Designing a nanobody against an archaeal ACT domain-containing protein

The starting design is a 112-residue nanobody that sits against the strands of its target, an ACT domain-containing protein from Archaea. All structures and binding effects described here are computed, not measured.

Target: MMEIVSVFIQNMPGRLSQIMRELERFAIHGFSISDAGDFGIVQLCVEEPRAAMERLKQHDLIAHLTPALGIGKGDMNTVIEAFEEAGINIDEAIYAAIIDGEPMAVLKVSDTEHALDVLESTGITYR

Starting nanobody: EVQLVESGGGLVQAGGSLRLSCVASGIGAGLDFAAWYRQPPGNERDWVATIADDQTKYADSVKGRFTVSRDNAKNTLYLQMNSLEPEDTATYYCWDFDKRIWGQGTLVTVSS

A model of the two together, with the target as the first chain:
């Protein structure tokens, strides 16, 4: 189980660039943006998520660590099918992340404990 | 299934105070990353306040008058509203960013 940094932002113009500037020295493996109208959530997969979160908090950004699952791209079809059979929804994803040289998808799911049980039963390596 | 239920709304005179509650129930309920929104009559929902762990942020229109807080033991999010103005009249909703769900809303009416 890995953690990603979720950042609440309002007035989107300029906020993403602020986040990227503050995290300039961090290894960012990927990110995604969810827009809900008058606010957005930026989710970042970074090498040191707690340190990155604290850096953002020091610069007056609301940041939160969110649990997520790292799945190798070659396993994605198997994982999607297994989650469908188990009634687990993939709520958000960071596609095309590269972690330790491997292309991966980082998934936020509807039921993390159930998803872990499903992944253990399949034998698929996950982070 | 997680459900959010707001309460504490009502009629109050300008200058008064109210405390709203949002109770989360169901497996995985937590409100660790959550917000209050409000919808004035005939208007769209406006952001009011966000809480994430120990951090809070407020809309300019409520800053200094409203306080968001959380009681983890009760899975409850609070909005303390002081120095209420007629412009604060709205249905107030809580939102869970992790579960991506809304509550049903609670009506606050501030009279002159």
């Amino acid at each position: 189980m890995m953690e990603i940094v979720s950042v609440f932002i309002q007035n989107m113009p300029g906020r993403l660039s602020q986040i990227m500037r503050e995290l300039e020295r961090f290894a960012i493996h990927g990110f995604s943006i969810s827009d809900a109208g008058d606010f957005g959530i930026v989710q970042l997969c970074v090498e040191e998520p707690r340190a990155a979160m604290e850096r953002l908090k020091q610069h007056d950004l609301i940041a939160h660590l969110t649990p997520a699952l790292g799945i190798g791209k070659g396993d994605m079809n198997t994982v999607i099918e297994a989650f469908e059979e188990a009634g687990i929804n993939i709520d958000e994803a960071i596609y095309a992340a590269i972690i330790d040289g491997e292309p991966m998808a980082v998934l936020k799911v509807s039921d993390t404990e159930h998803a872990l049980d499903v992944l253990e039963s399949t034998g698929i390596t996950y982070r | 299934e997680v459900q959010l239920v707001e309460s504490g709304g009502g009629l109050v005179q300008a200058g008064g105070s109210l405390r709203l509650s949002c109770v989360a129930s169901g497996i995985g309920a937590g409100l660790d990353f959550a917000a209050w929104y409000r919808q004035p009559p005939g208007n769209e929902r406006d952001w009011v306040a966000t809480i994430a762990d120990d951090q809070t942020k407020y809309a300019d229109s409520v800053k200094g008058r409203f306080t968001v807080s959380r009681d983890n033991a009760k899975n409850t999010l609070y909005l303390q509203m002081n120095s209420l103005e007629p412009e604060d009249t709205a249905t107030y909703y809580c939102w869970d960013f992790d579960k991506r769900i809304w509550g049903q809303g609670t009506l606050v009416t501030v009279s002159s």

Numbering runs sequentially along each chain, without an antibody scheme. Binder F33 (CDR1), W47 (framework), T50 (CDR2) and F97 (CDR3) surround target F8. On one flank, binder D53, D54 and Q55 meet target H64, K57 and I62, respectively; on the other, binder D98 and R100 reach target K108 and E92. Each step makes substitutions in the template, the best binder so far, and is compared with it.

Step 1. With F97Y, the binder is predicted to grip the target about the same. The original phenylalanine packs against target F8, F39 and I41, and tyrosine adds a hydroxyl to that ring. The variant cannot be placed reliably, so its contacts are unknown. The template stays.

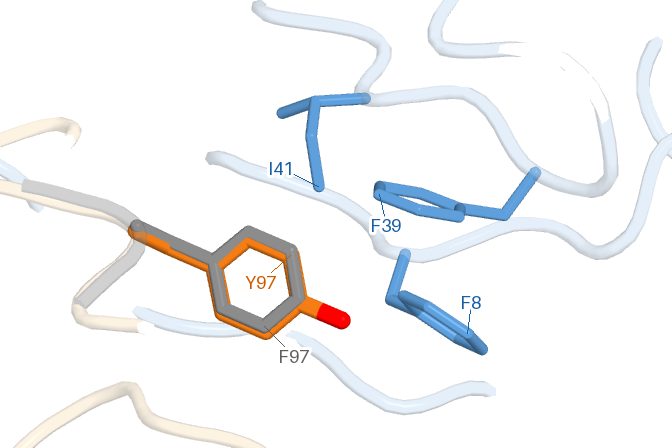
F97Y beside target F8, F39 and I41, with the old side chain gray, the new one orange and target residues blue. Each close-up shows one of several predicted models, with close polar atoms joined by dashes; the discussion ignores those that don't recur across predictions.

Step 2. Introduce T50S/D98Q and the prediction is a decline in binding. Serine lacks a methyl group of T50, which rests on target F8 and I62, while glutamine removes the charge of D98, whose backbone hydrogen-bonds to target K108. Either could matter, but no dependable pose emerges. Neither is kept.

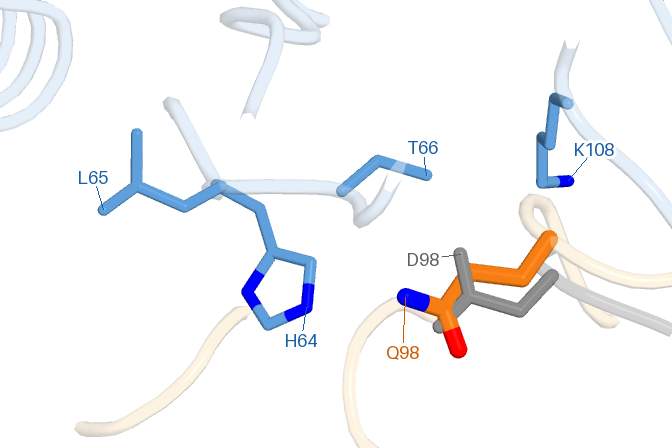
D98Q with target H64, T66 and K108.

Step 3. As for Y58E/F97Y/R100N, the modelled binder ends up binding better. Y97 now hydrogen-bonds to target S6, Q43 and K108 and packs against I41 and T66, a partly polar patch that plausibly suits tyrosine. N100 gives up arginine's salt bridge to target E92 but nestles against and hydrogen-bonds to D91. Binder position 58, in CDR2, makes no lasting contact before or after. Since F97Y alone changed little, the gain belongs to the set, which becomes the template.

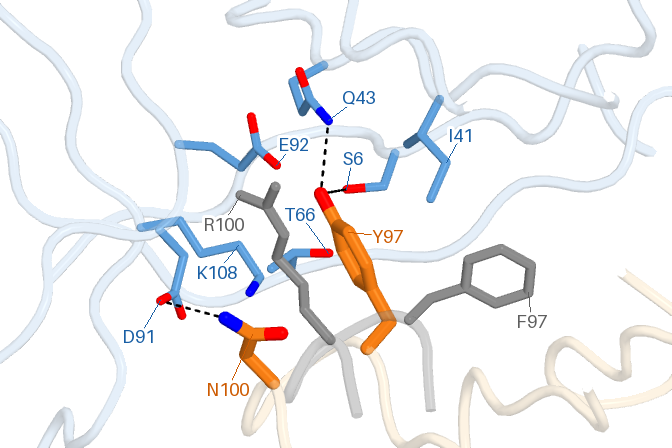
F97Y and R100N with target S6, Q43, D91, E92 and K108.

Step 4. The flag on T50I/D53E is a possible predicted affinity gain. Isoleucine offers target F8 a wholly nonpolar partner in place of threonine. Binder D53 only grazes the target in this template, whereas the longer glutamate forms a salt bridge with target K57, on a helix. Either may contribute, and both carry forward.

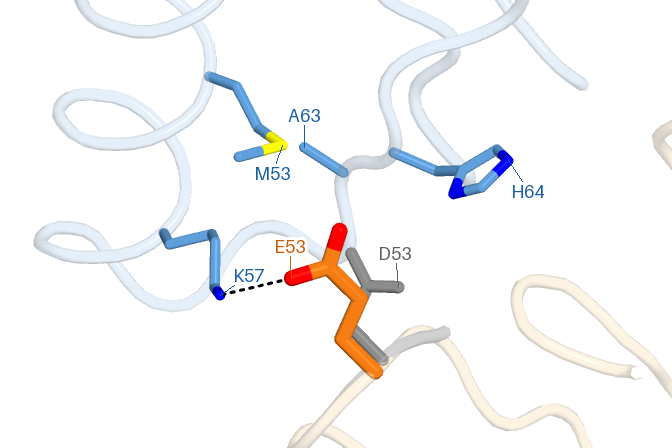
D53E with target M53, K57 and H64.

Step 5. D98P leaves the binder's computed hold looser than the template's. Proline keeps the backbone hydrogen bond to target K108 but loses aspartate's packing and hydrogen bond with target H64, and binder Y97 slips off target T66. These losses probably cost something in this background. The template is unchanged.

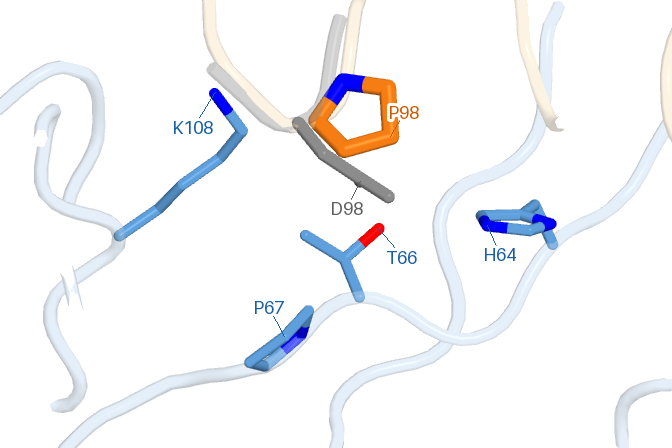
D98P with target H64, T66 and K108.

Step 6. The binder with F33V/D98P is expected to bind more avidly than the template. F33 lay against target S6, I41 and H64; the compact valine touches F8 and H64. Binder Y97 gains packing on target F8 while losing its bond to Q43, and binder E53 hydrogen-bonds to target H64. Only F33V separates this variant from step 5, so it earns the credit when proline is present, perhaps by making room for its neighbors. Both enter the template.

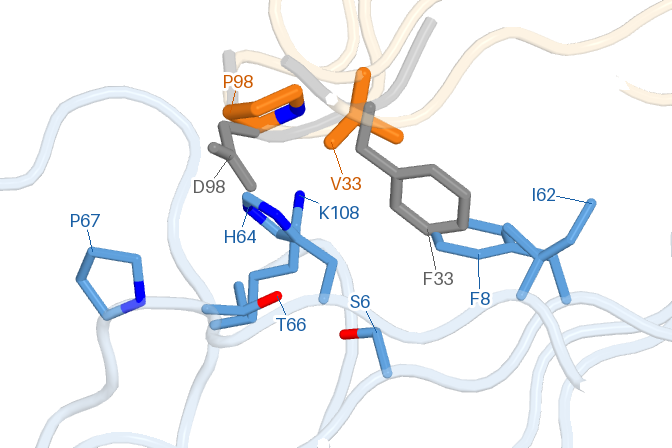
F33V and D98P with target S6, F8, H64 and K108.

Step 7. With I50T/Q55T/T56L, the binder is predicted to grip much worse, and its position becomes uncertain. Binder I50 had covered target F8 and F39, Q55 had lain along target K57 and I62 while bonding to the L61 backbone, and T56 had scarcely made contact. Shorter side chains at 50 and 55 may weaken both patches. The set is dropped.

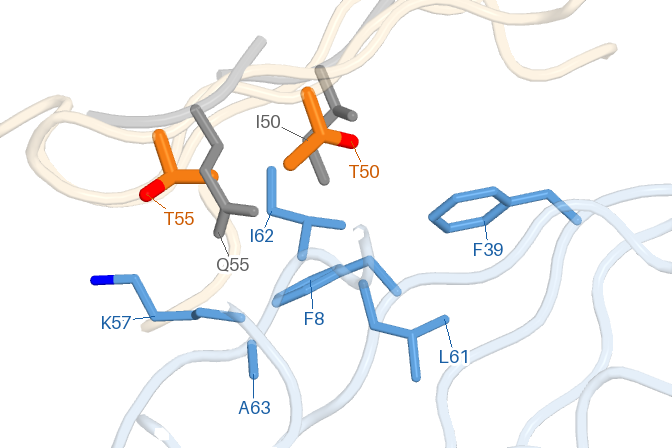
I50T and Q55T with target F8, F39, K57 and I62.

Step 8. Introduce V33Y/K99R and the model gives a steep decline in binding, with no trustworthy pose. Binder K99 only brushes target D91 and S110, while V33 sits against target F8 and H64. A large ring might crowd that spot, consistent with step 6, though arginine cannot be cleared of blame. The template stands.

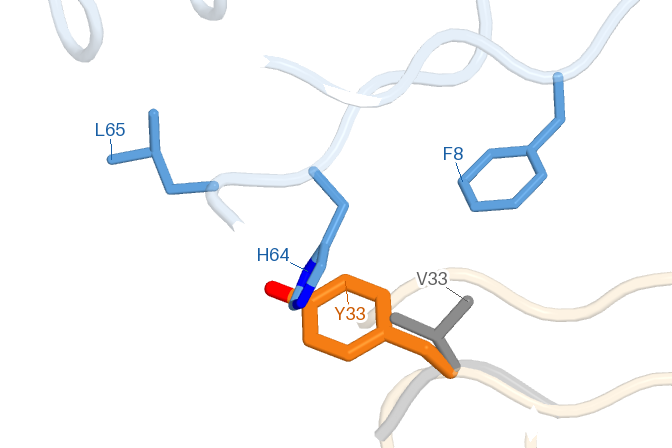
V33Y, laid onto the earlier design's pose, with target F8, H64 and L65.

Step 9. As for D54E/Q55R, the binder ends up with about the same predicted binding. E54 loses aspartate's salt bridge to target K57. R55 preserves glutamine's packing on target K57 and I62, shifts its backbone partner from target L61 to K57, and pairs with target D60. One salt bridge may offset the other. Neither substitution is adopted.

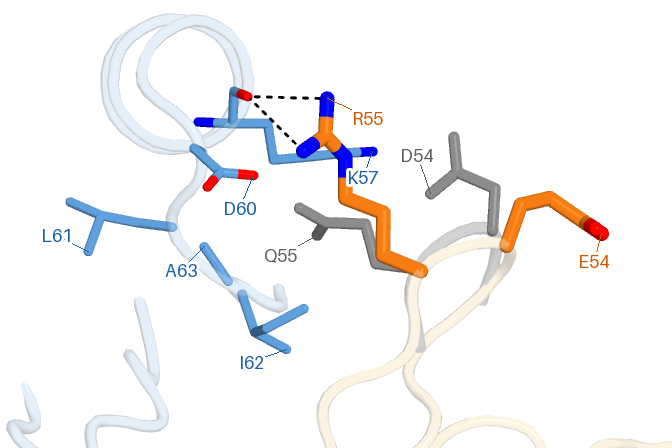
D54E and Q55R with target K57, D60 and I62.

Step 10. The flag on E53D is a possible gain in computed affinity. Both acids hydrogen-bond to target H64, so the contacts do not explain the difference, although a shorter side chain may sacrifice less freedom on binding. This return to the starting residue is kept.

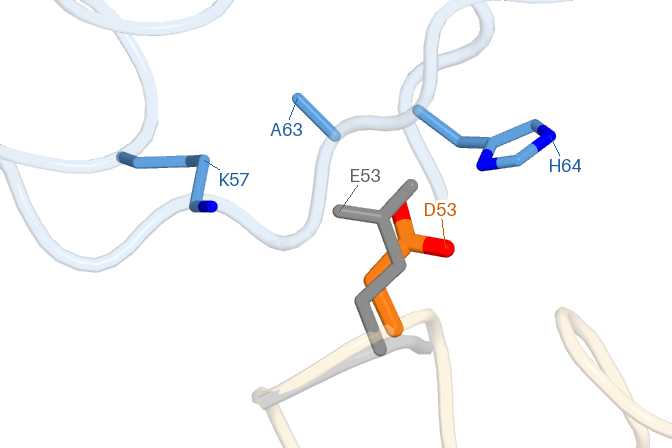
E53D with target K57, A63 and H64.

Step 11. I50F/T56W/K57H leaves the modelled hold far looser. F50 still meets target F8 but exchanges F39 for I62. Binder W56 hardly touches the target, and H57 rests on target I62 as lysine did. Elsewhere, binder Q55 loses its bond to the target A63 backbone and Y97 leaves target T66, suggesting that the added bulk disturbs the fit. All are discarded.

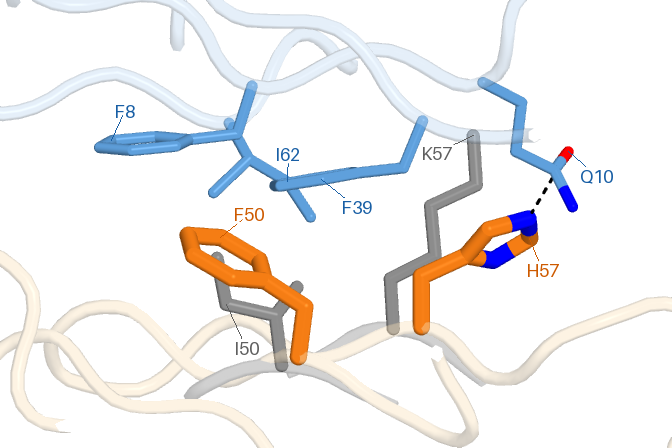
I50F and K57H with target F8, Q10, F39 and I62.

Step 12. The binder with D53F/K57L/Y97M should, by prediction, bind far less avidly. The whole pose shifts. F53 packs on target S6 and H64 without aspartate's hydrogen bond, and L57 leaves target I62. M97 lies against target F8, A36, F39, G40 and I41, abandoning tyrosine's hydrogen bonds to target S6, E92 and K108. Nonpolar contact seems a poor replacement for these polar anchors, and the template remains.

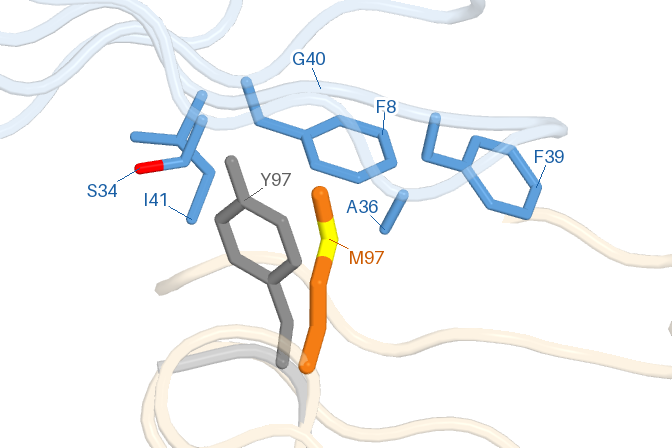
Y97M, with the old binder laid onto the new pose, near target F8, A36, F39 and I41.

Step 13. With I50V/A52F, the predicted grip is much worse. Valine trims the side chain covering target F8 and F39, while phenylalanine adds a ring where alanine just skims target I62. Lost packing or crowding could be responsible, but the pose is too uncertain to tell. Neither is retained.

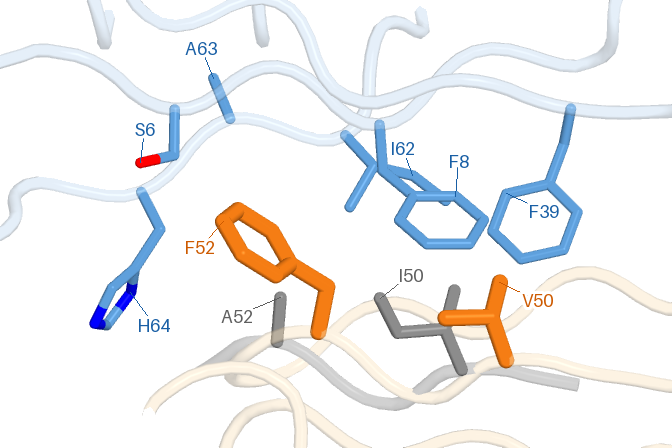
I50V and A52F with target F8, F39, I62 and H64.

Step 14. Introduce N100S and what you get is a sharp decline in computed binding. Asparagine packs against and hydrogen-bonds to target D91; serine makes only glancing contact with D91 and K108. It is probably too short to anchor this part of CDR3, so N100 stays.

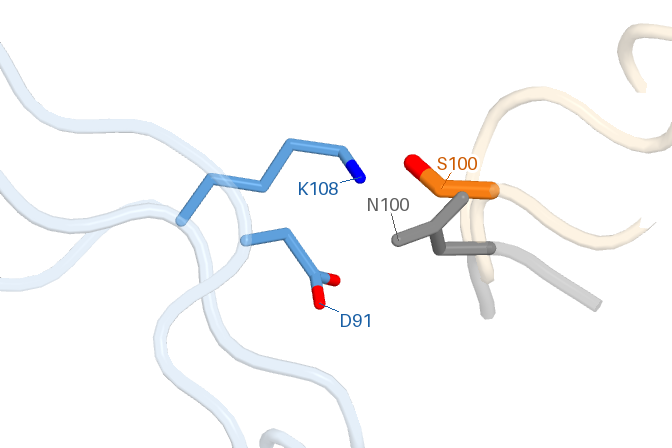
N100S with target D91 and K108.

Step 15. As for Y97D, the binder ends up binding far worse in the prediction, without a credible pose. Tyrosine spans target F8, I41 and T66 and hydrogen-bonds to S6 and E92. Aspartate removes the ring and would likely put negative charge near nonpolar residues and acidic target E92. Y97 stays.

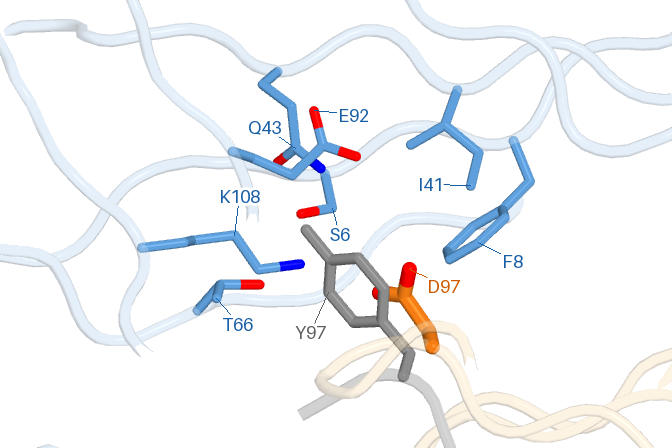
Y97D with target S6, F8, I41, E92 and K108.

Step 16. The flag on D53A/K57R is that predicted affinity may not change. Alanine forfeits the hydrogen bond to target H64. Binder R57 keeps lysine's packing on target I62 and adds a salt bridge to target D60, though it approaches the like-charged target R15. These effects may cancel, and the template is retained.

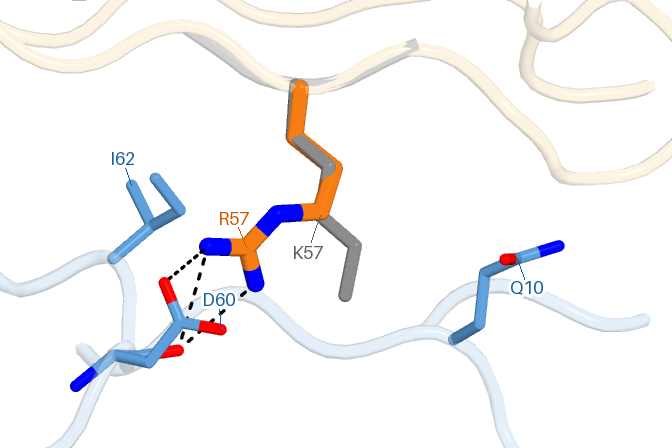
K57R with target Q10, D60 and I62.

The best design is the template from step 10, carrying F33V/T50I/Y58E/F97Y/D98P/R100N. It is predicted to bind far better than the start, with a confidently modelled interface.

Final nanobody: EVQLVESGGGLVQAGGSLRLSCVASGIGAGLDVAAWYRQPPGNERDWVAIIADDQTKEADSVKGRFTVSRDNAKNTLYLQMNSLEPEDTATYYCWDYPKNIWGQGTLVTVSS

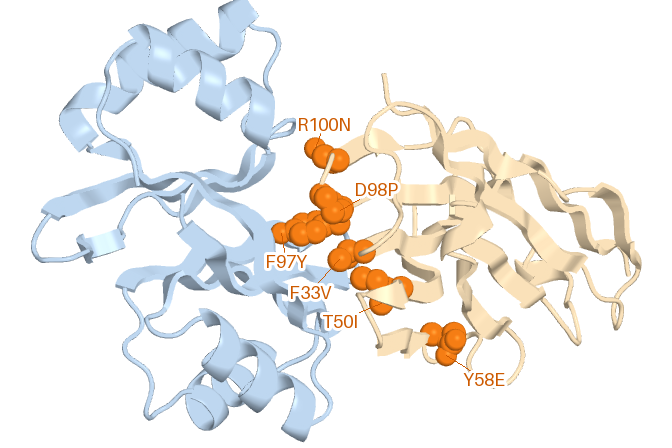
The final complex, with the target pale blue, the binder pale orange and side chains that differ from the start as orange spheres.

For this target, the predictions favor nonpolar packing over its F8, F39 and I41, bordered by well-placed hydrogen bonds. In CDR3, binder position 97 wants tyrosine, combining a ring with a hydroxyl, and position 100 wants asparagine to reach target D91. Around target F8, the preferred binder residues are a small valine at 33, paired with proline at 98, and isoleucine at 50, supported by framework W47. In CDR2, binder D53, D54, Q55 and K57 engage target H64, K57 and I62, although some paired replacements are tolerated there.

The predictions argue against shortening N100, putting an acid at 97, or introducing P98 while F33 remains. They also discourage extra aromatic bulk at binder 33, 50, 52, 53 and 56, and replacing polar anchors with nonpolar groups, though these warnings rest on combined substitutions.